Swapping side chains on a minibinder for a YjgF-like protein

The target is a YjgF-like protein: MAKATRIPIRTEKAPLPPPFLSQGIKVGDMVYCSGQVGVDPTTGKMVEGPIQERTKQILHNLSAVLEAGGSSLHDVVKVNIFLADMGDFAAVNEVYQAAFGEPKPARTCVAVRTLPLGTDVEIECSAVVTRGVRDSRL

The starting binder has 74 residues: SSRADEILAEYYQLGARAYKAKREVKALGDVEPLRRIIKILERMDKEEDIAESRRLLAEIEGKLEIARRRARAQ

The two are predicted to dock like this:
């Protein structure tokens, strides 16, 4: 049996990754996304304001990577959320709950000591590839 | 900030410069002076070496600056 080819995903619609990781990897029927923080790819800077604004930017970045991999936020099966403070749980959920389809993804949400750039939220996800097939079932 | 933060910020800024350059080429249209810029962008999009991407981007930005000056002079 041949090994599944790992295909790196790269899109200009998400922040440029450092050389030691990919924005995402497509393998078989799955897309695995690197964690995203609230950096705007058009400015290269962290989005300011309440945590909801960074969460919106994160979801935009993940959506761009998923779309480039033949998937979408509606095809996500697993999410990991990393917070600087669990006190932000409700604020993040205000944005999060509208972004994903049914059934809602499996999820882990935990607090961590630090996040890149000193931010307060990072999210990663994994999804099924649905391009070409999902239209026949929707 | 930490050394890791400095590295990440550098890459995010490089990506933003590339995105801005691509948008500018699209806004200026498909004319002969811009075709060479488009070819450089296409090579940059295939390049995985970040140092080479920086060199290509600097070349693109230089050519765009020349094109901007010529457009203003007309």
């Amino acid at each position: 049996m041949a090994k599944a080819t790992r295909i790196p995903i790269r899109t200009e619609k998400a922040p440029l990754p450092p050389p030691f990781l990919s924005q995402g990897i497509k393998v078989g029927d799955m897309v695995y996304c690197s964690g995203q923080v609230g950096v705007d790819p058009t400015t290269g800077k962290m989005v300011e304001g309440p945590i909801q604004e960074r969460t919106k930017q994160i979801l935009h970045n993940l959506s761009a990577v998923l779309e480039a991999g033949g998937s979408s936020l509606h095809d996500v099966v697993k999410v990991n959320i990393f917070l600087a403070d669990m006190g932000d749980f409700a604020a993040v959920n205000e944005v999060y709950q509208a972004a994903f389809g049914e059934p809602k993804p499996a999820r882990t949400c935990v607090a961590v000591r630090t996040l890149p750039l000193g931010t307060d939220v990072e999210i990663e996800c994994s999804a099924v590839v649905t391009r070409g097939v999902r239209d026949s079932r929707l | 900030s930490s050394r890791a933060d400095e590295i990440l910020a550098e890459y995010y800024q490089l990506g933003a410069r590339a995105y801005k350059a691509k948008r500018e080429v699209k806004a200026l249209g498909d004319v002969e002076p811009l075709r060479r810029i488009i070819k450089i962008l296409e090579r940059m999009d295939k390049e995985e070496d970040i140092a080479e991407s920086r060199r290509l981007l600097a070349e693109i930005e230089g050519k765009l600056e020349i094109a901007r000056r010529r457009a203003r002079a007309q």

The site is made of target loops, chiefly the proline-rich stretch from Arg10 to Pro19, Val39 to Lys45, and Pro116 to Gly118. The binder's first helix lies against them. Nothing here is measured: all structures and outcomes are computed. Each round alters the best design so far and is compared with it.

1. Problem: Binder Tyr11 rests on target Pro18 and Pro19, and binder Tyr19 on target Glu12 and Thr42. Should Y11R with Y19F bind worse than the start? Solution: Yes, far worse by prediction, and the start stays. No reliable pose emerges. Arginine may suit the prolines poorly, or the lost hydroxyl at 19 may matter; the pair cannot separate these.

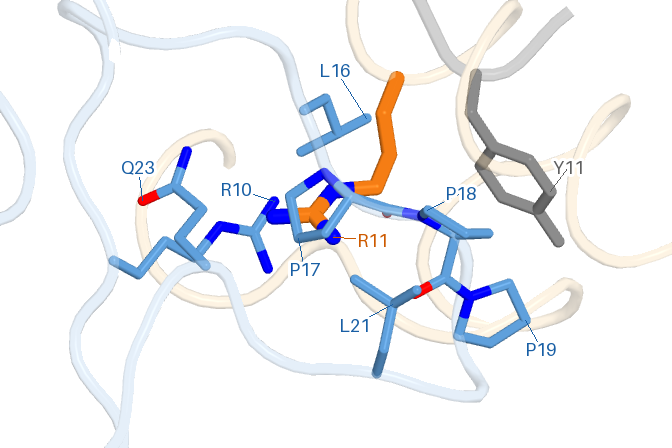
Y11R near target Pro18 and Pro19, with the variant overlaid on the earlier pose (old side chain gray, new orange, target residues blue). These views use one predicted model apiece and draw its polar contacts as dashes; the text goes by what most predictions agree on, which may be fewer bonds.

2. Problem: Binder loop residues Glu47 and Glu48 have no steady hold on the target. Say whether E47D with E48P raises binding. Solution: It does, by prediction, and both are kept. Each only grazes target Pro19, but the pose shifts. Binder Tyr19 gains a hydrogen bond to the target Ala14 backbone, and binder Leu41 reaches target Arg10 and Leu16, while binder Gln13 loses its hydrogen bonds. Proline may stiffen the loop, though neither swap is tested alone.

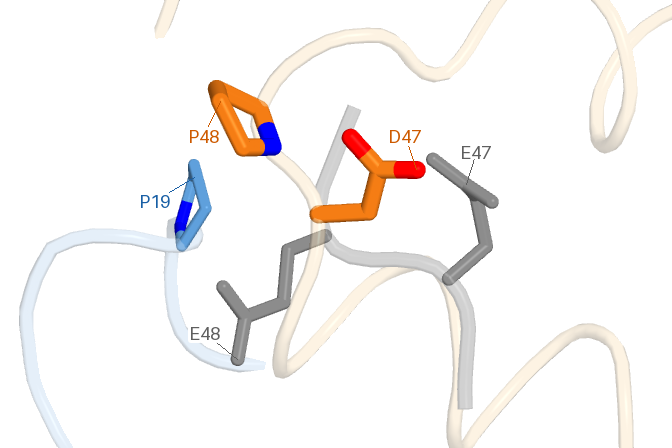
E47D and E48P beside target Pro19, with the old binder overlaid on the new pose.

3. Problem: Gly15, in the binder's first helix, just brushes target Leu16. Classify G15S as affinity-enhancing, affinity-reducing or neutral. Solution: Affinity-reducing, as modelled, so it is dropped. Serine presses on Leu16, while binder Leu41 loses its new contacts and binder Tyr19 its hydrogen bond. In this pose, even a small side chain may crowd the leucine.

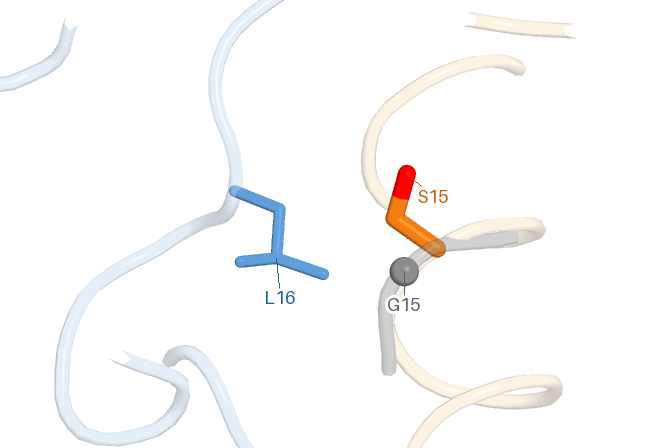
G15S next to target Leu16.

4. Problem: Binder Ala16 touches target Thr43. Binder Tyr19 lies against target Glu12, Leu16 and Pro41 and bonds to the Ala14 backbone. Should A16T with Y19R go forward? Solution: No; the pair is predicted to undermine binding. The threonine hydrogen-bonds to the backbone of target Pro41 and Gly44, and the arginine to that of Glu12. Yet binder residues 19, 41 and 44 all leave target Leu16, and that lost packing may outweigh the new bonds.

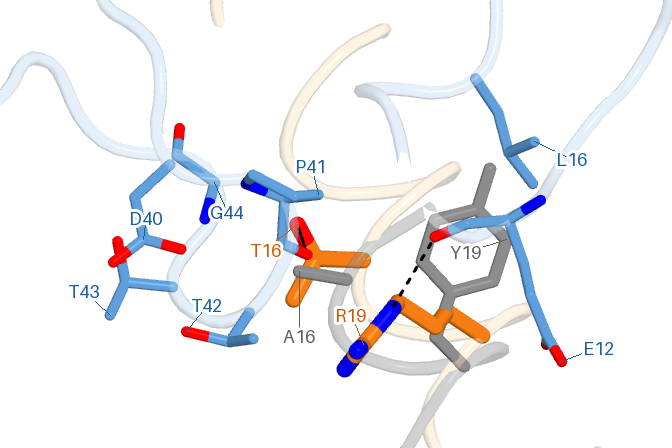
A16T and Y19R among target Glu12, Leu16 and Pro41 to Gly44.

5. Problem: Binder Tyr12 nestles among target Pro15, Val39, Gly44 and Leu117, and binder Ala16 meets target Thr43. Would Y12H with A16V bind worse than the best design so far? Solution: Yes, predicted binding is far worse, and both are discarded. The model finds no convincing pose. A smaller, more polar histidine may fill this largely nonpolar pocket badly, and valine may add crowding.

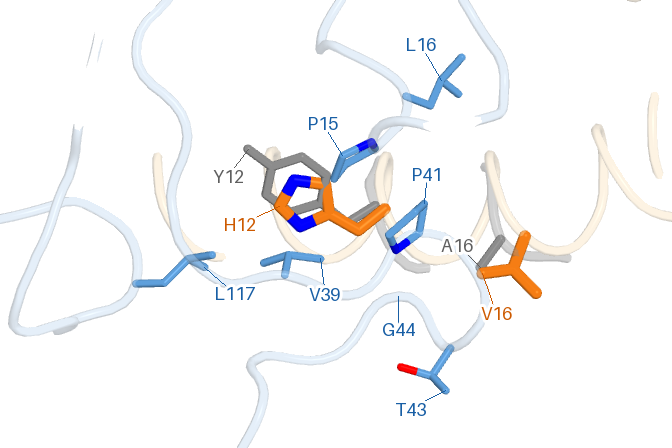
Y12H and A16V near target Pro15, Val39, Thr43 and Leu117.

6. Problem: Lys63, in the binder's third helix, makes no lasting target contact. Say whether K63Y raises binding. Solution: It does in the model, and it is kept. The tyrosine makes no steady contact either, and binder Tyr19 and Leu41 lose what they gained in round 2. The contacts do not explain the improvement.

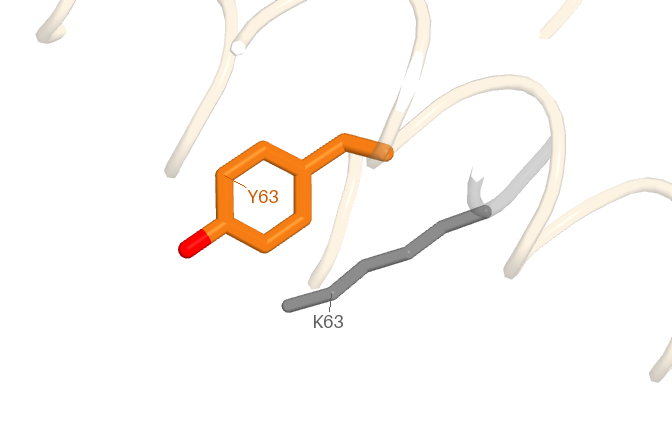
K63Y, with the old binder overlaid on the new pose and no target residue close enough to draw.

7. Problem: Binder Leu8 sits against target Pro18 and Leu117. How would you classify L8P? Solution: Strongly affinity-reducing by prediction, so leucine stays. Proline scarcely reaches Leu117, and binder Asp5 loses both its packing and its hydrogen bond there. Proline lacks the backbone NH a helix needs, so it probably distorts the first helix as well as removing a nonpolar contact.

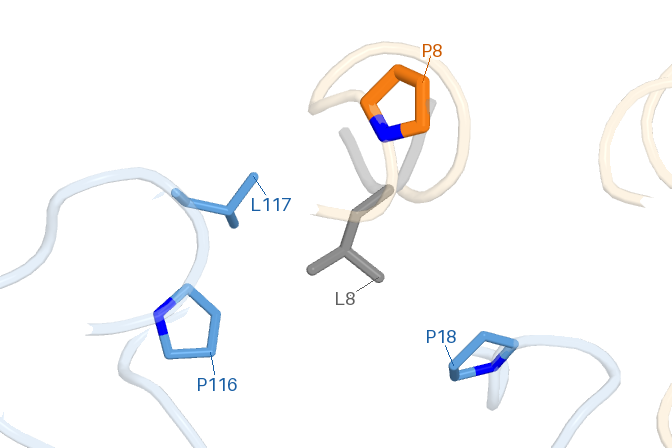
L8P near target Pro18, Pro116 and Leu117.

8. Problem: Binder Leu8 still touches target Pro18 and Leu117, and binder Tyr19 touches target Glu12 and Leu16. Should L8S with Y19W advance? Solution: No; it is expected to weaken binding. Serine only skims target Pro18 and Phe20, and tryptophan trades target Leu16 for Thr42. Both give up contact with a leucine, so either could be responsible.

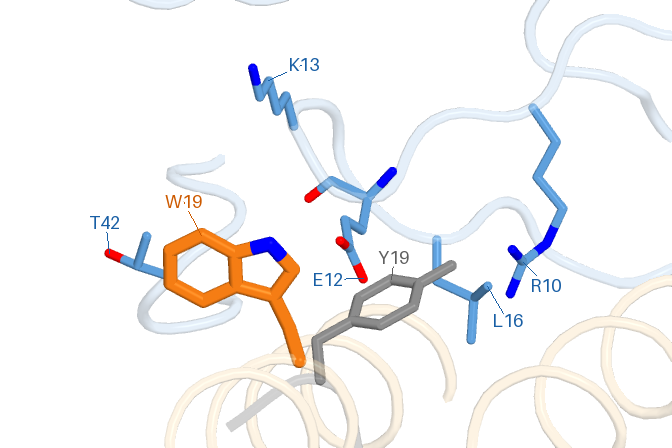
Y19W near target Glu12, Leu16 and Thr42.

9. Problem: Binder Ala16 rests on target Thr43. Should A16V alone bind worse than the best design so far? Solution: Yes, the prediction is worse, and alanine stays. Valine touches target Thr42 too, and binder Gln13 regains its backbone bonds, but binder Lys22 stops packing against target Glu12. A side chain branched near the backbone, like valine or round 4's threonine, may fit this spot and the helix poorly. The milder loss here hints that Y12H contributed in round 5.

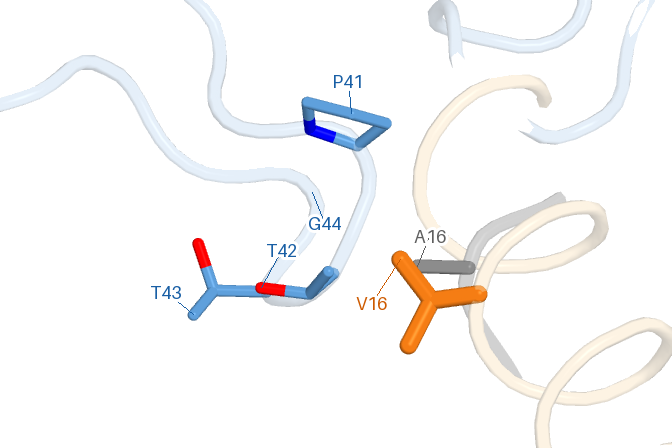
A16V beside target Pro41 to Gly44.

10. Problem: Binder Glu42, in the second helix, and loop residue Asp47 now lack steady target contacts. Say whether E42D with D47E raises binding. Solution: It does, as computed, and both are kept. Asp42 forms a salt bridge with target Arg10, while the restored Glu47 only brushes target Pro19. Binder Tyr19 hydrogen-bonds to the backbone of target Ala14 and Leu16. The new charge pairing is a plausible cause, but it is not isolated.

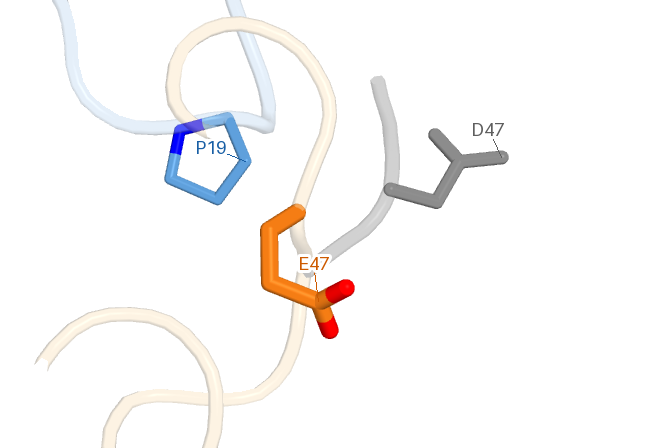
D47E beside target Pro19.

11. Problem: Arg35 and Arg36, in the binder's second helix, do not engage the target. Classify R35E with R36A. Solution: Neutral by prediction, so the best design so far stands. Neither new residue engages it either, which probably explains why so large a change in charge matters so little.

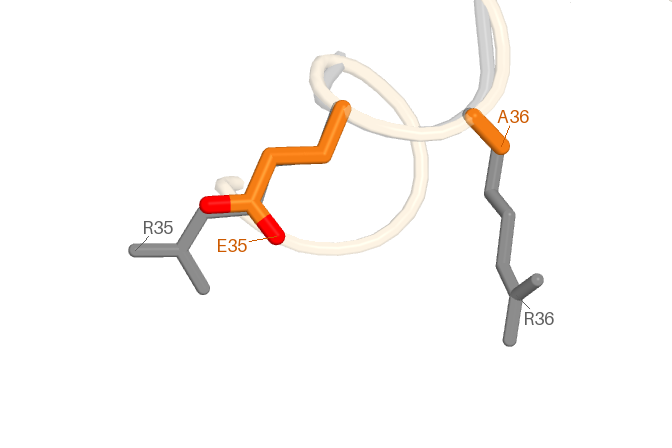
R35E and R36A, with no target residue near enough to show.

12. Problem: Binder Gly15 still grazes target Leu16. Should G15S go into the present design? Solution: It is optional; predicted binding is about the same, and glycine stays. This time serine only grazes Leu16 too. Binder Tyr19 loses its backbone bonds, while binder Arg23 gains a salt bridge with target Glu12. Set beside round 3, this suggests that serine's cost depends on how closely the pose presses it against the leucine.

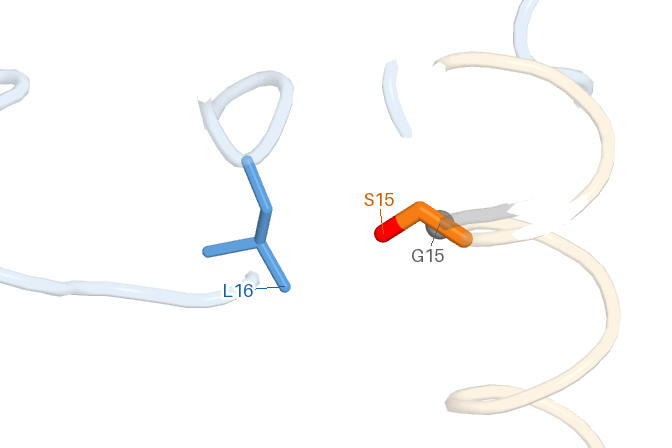
G15S beside target Leu16.

13. Problem: Binder Asp5 touches target Leu117 and hydrogen-bonds to its backbone, and binder Tyr11 covers target Pro18 and Pro19. Would D5N with Y11F bind worse? Solution: No, about the same in the model, and neither is adopted. Both new residues keep the old contacts, so the charge at 5 and the hydroxyl at 11 appear dispensable.

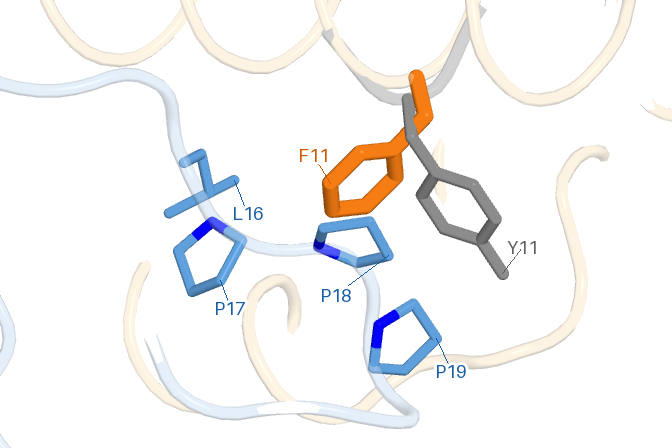
Y11F along target Leu16 to Pro19.

14. Problem: Binder Tyr11 lies on target Pro18 and Pro19, and binder Asp45 forms a salt bridge with target Arg10. Say whether Y11M with D45E raises binding. Solution: It is predicted to, and both are kept. Methionine settles on target Pro17 and Pro18, while the longer glutamate keeps the salt bridge and also reaches target Leu16. Either the flexible nonpolar chain or the extra reach could account for the gain.

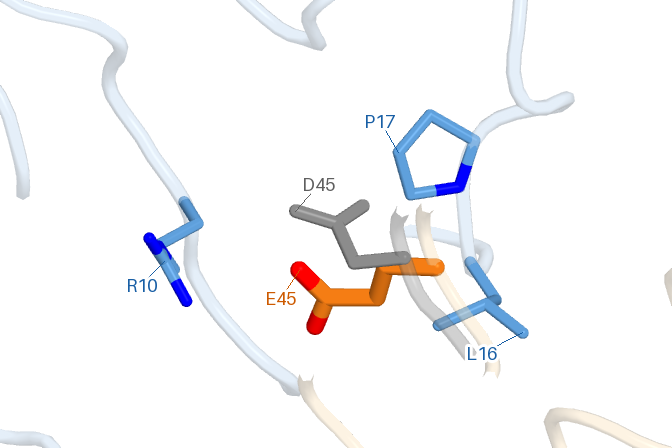
D45E near target Arg10, Leu16 and Pro17.

15. Problem: Binder Tyr19 touches target Glu12, Pro15 and Leu16 and bonds to the Ala14 and Leu16 backbone. Binder Glu45 pairs with target Arg10 and touches Leu16. Classify Y19N with E45L. Solution: Affinity-reducing, as predicted, so both are dropped. Asparagine holds only target Glu12. Leucine spreads over target Arg10, Thr11, Glu12 and Leu16 but cannot form a salt bridge. The added packing seems not to repay the loss of the ring and the charge.

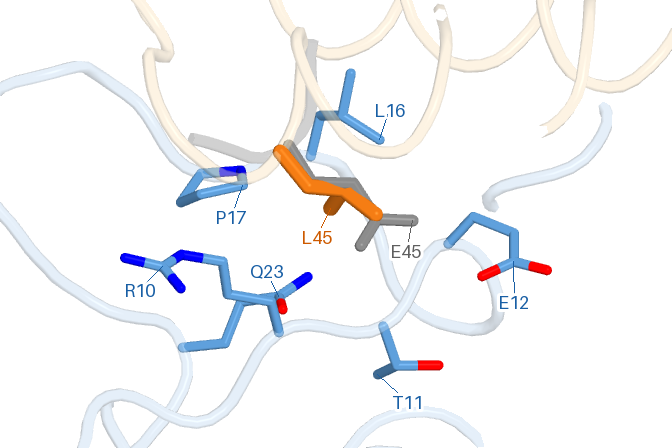
Target Arg10, Thr11, Glu12 and Leu16 around E45L, with the old binder overlaid on the new pose.

16. Problem: Binder Tyr19 has those same contacts, and Leu34, in the binder's second helix, has no steady ones. Should Y19Q with L34F go forward? Solution: No; predicted binding falls sharply. Glutamine touches target Glu12 and Leu16 but loses Pro15 and both backbone bonds, and binder Asp42 parts from target Arg10. Phe34 stays clear of the target, though its bulk might disturb the binder's fold, so the cause remains uncertain.

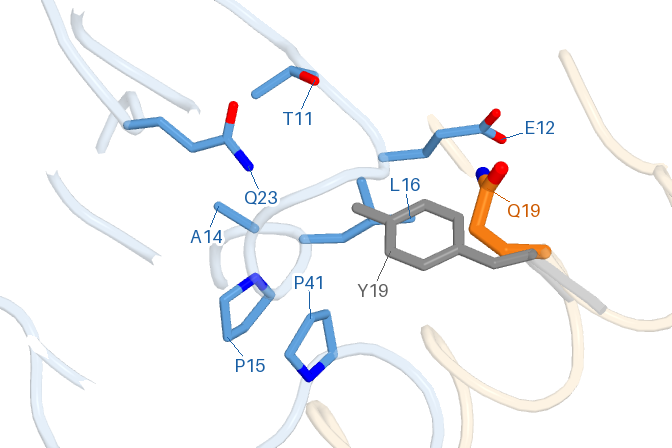
Y19Q near target Glu12, Ala14, Pro15 and Leu16.

The best design overall comes from round 14. It carries Y11M, E42D, D45E, E48P and K63Y, and is predicted to bind far better than the start, with a confidently modelled interface: SSRADEILAEMYQLGARAYKAKREVKALGDVEPLRRIIKILDRMEKEPDIAESRRLLAEIEGYLEIARRRARAQ

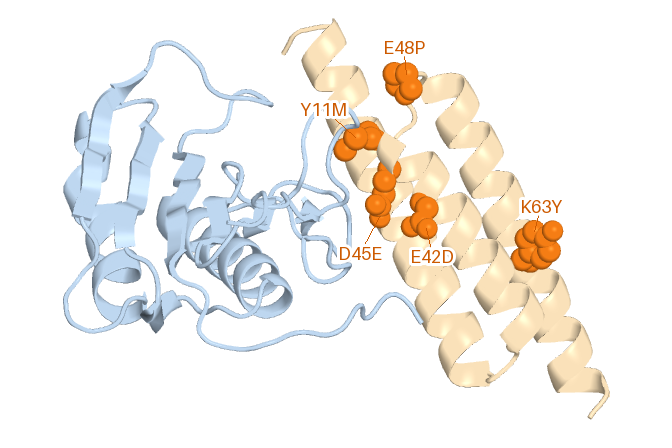
The final complex, with the target pale blue, the binder pale orange and side chains that differ from the start as orange spheres.

The predictions favor an unbroken first helix that lays nonpolar side chains on the target's loops: Leu8 on target Pro18 and Leu117, methionine or an aromatic ring at 11 on the target's prolines, and Tyr12 among target Pro15, Val39 and Leu117. Aspartate or asparagine at 5 bonds to the target Leu117 backbone. Small residues suit binder positions 15 and 16. Tyrosine is favored at 19, where it combines packing with backbone hydrogen bonds, although every replacement there came with a second swap.

Charge pairs complete the modelled interface: binder Lys22 with target Glu12, binder Asp42 with target Arg10 and Arg137, and binder Glu45 with target Arg10. Binder Met44 and Glu45 also cover target Leu16. Binder Pro48 and Tyr63 accompany predicted gains without a clear contact to explain them. The predictions argue against proline at 8, branching at 16, and pairs of swaps that shed packing on target Leu16 or a salt bridge to Arg10, even when new contacts appear elsewhere.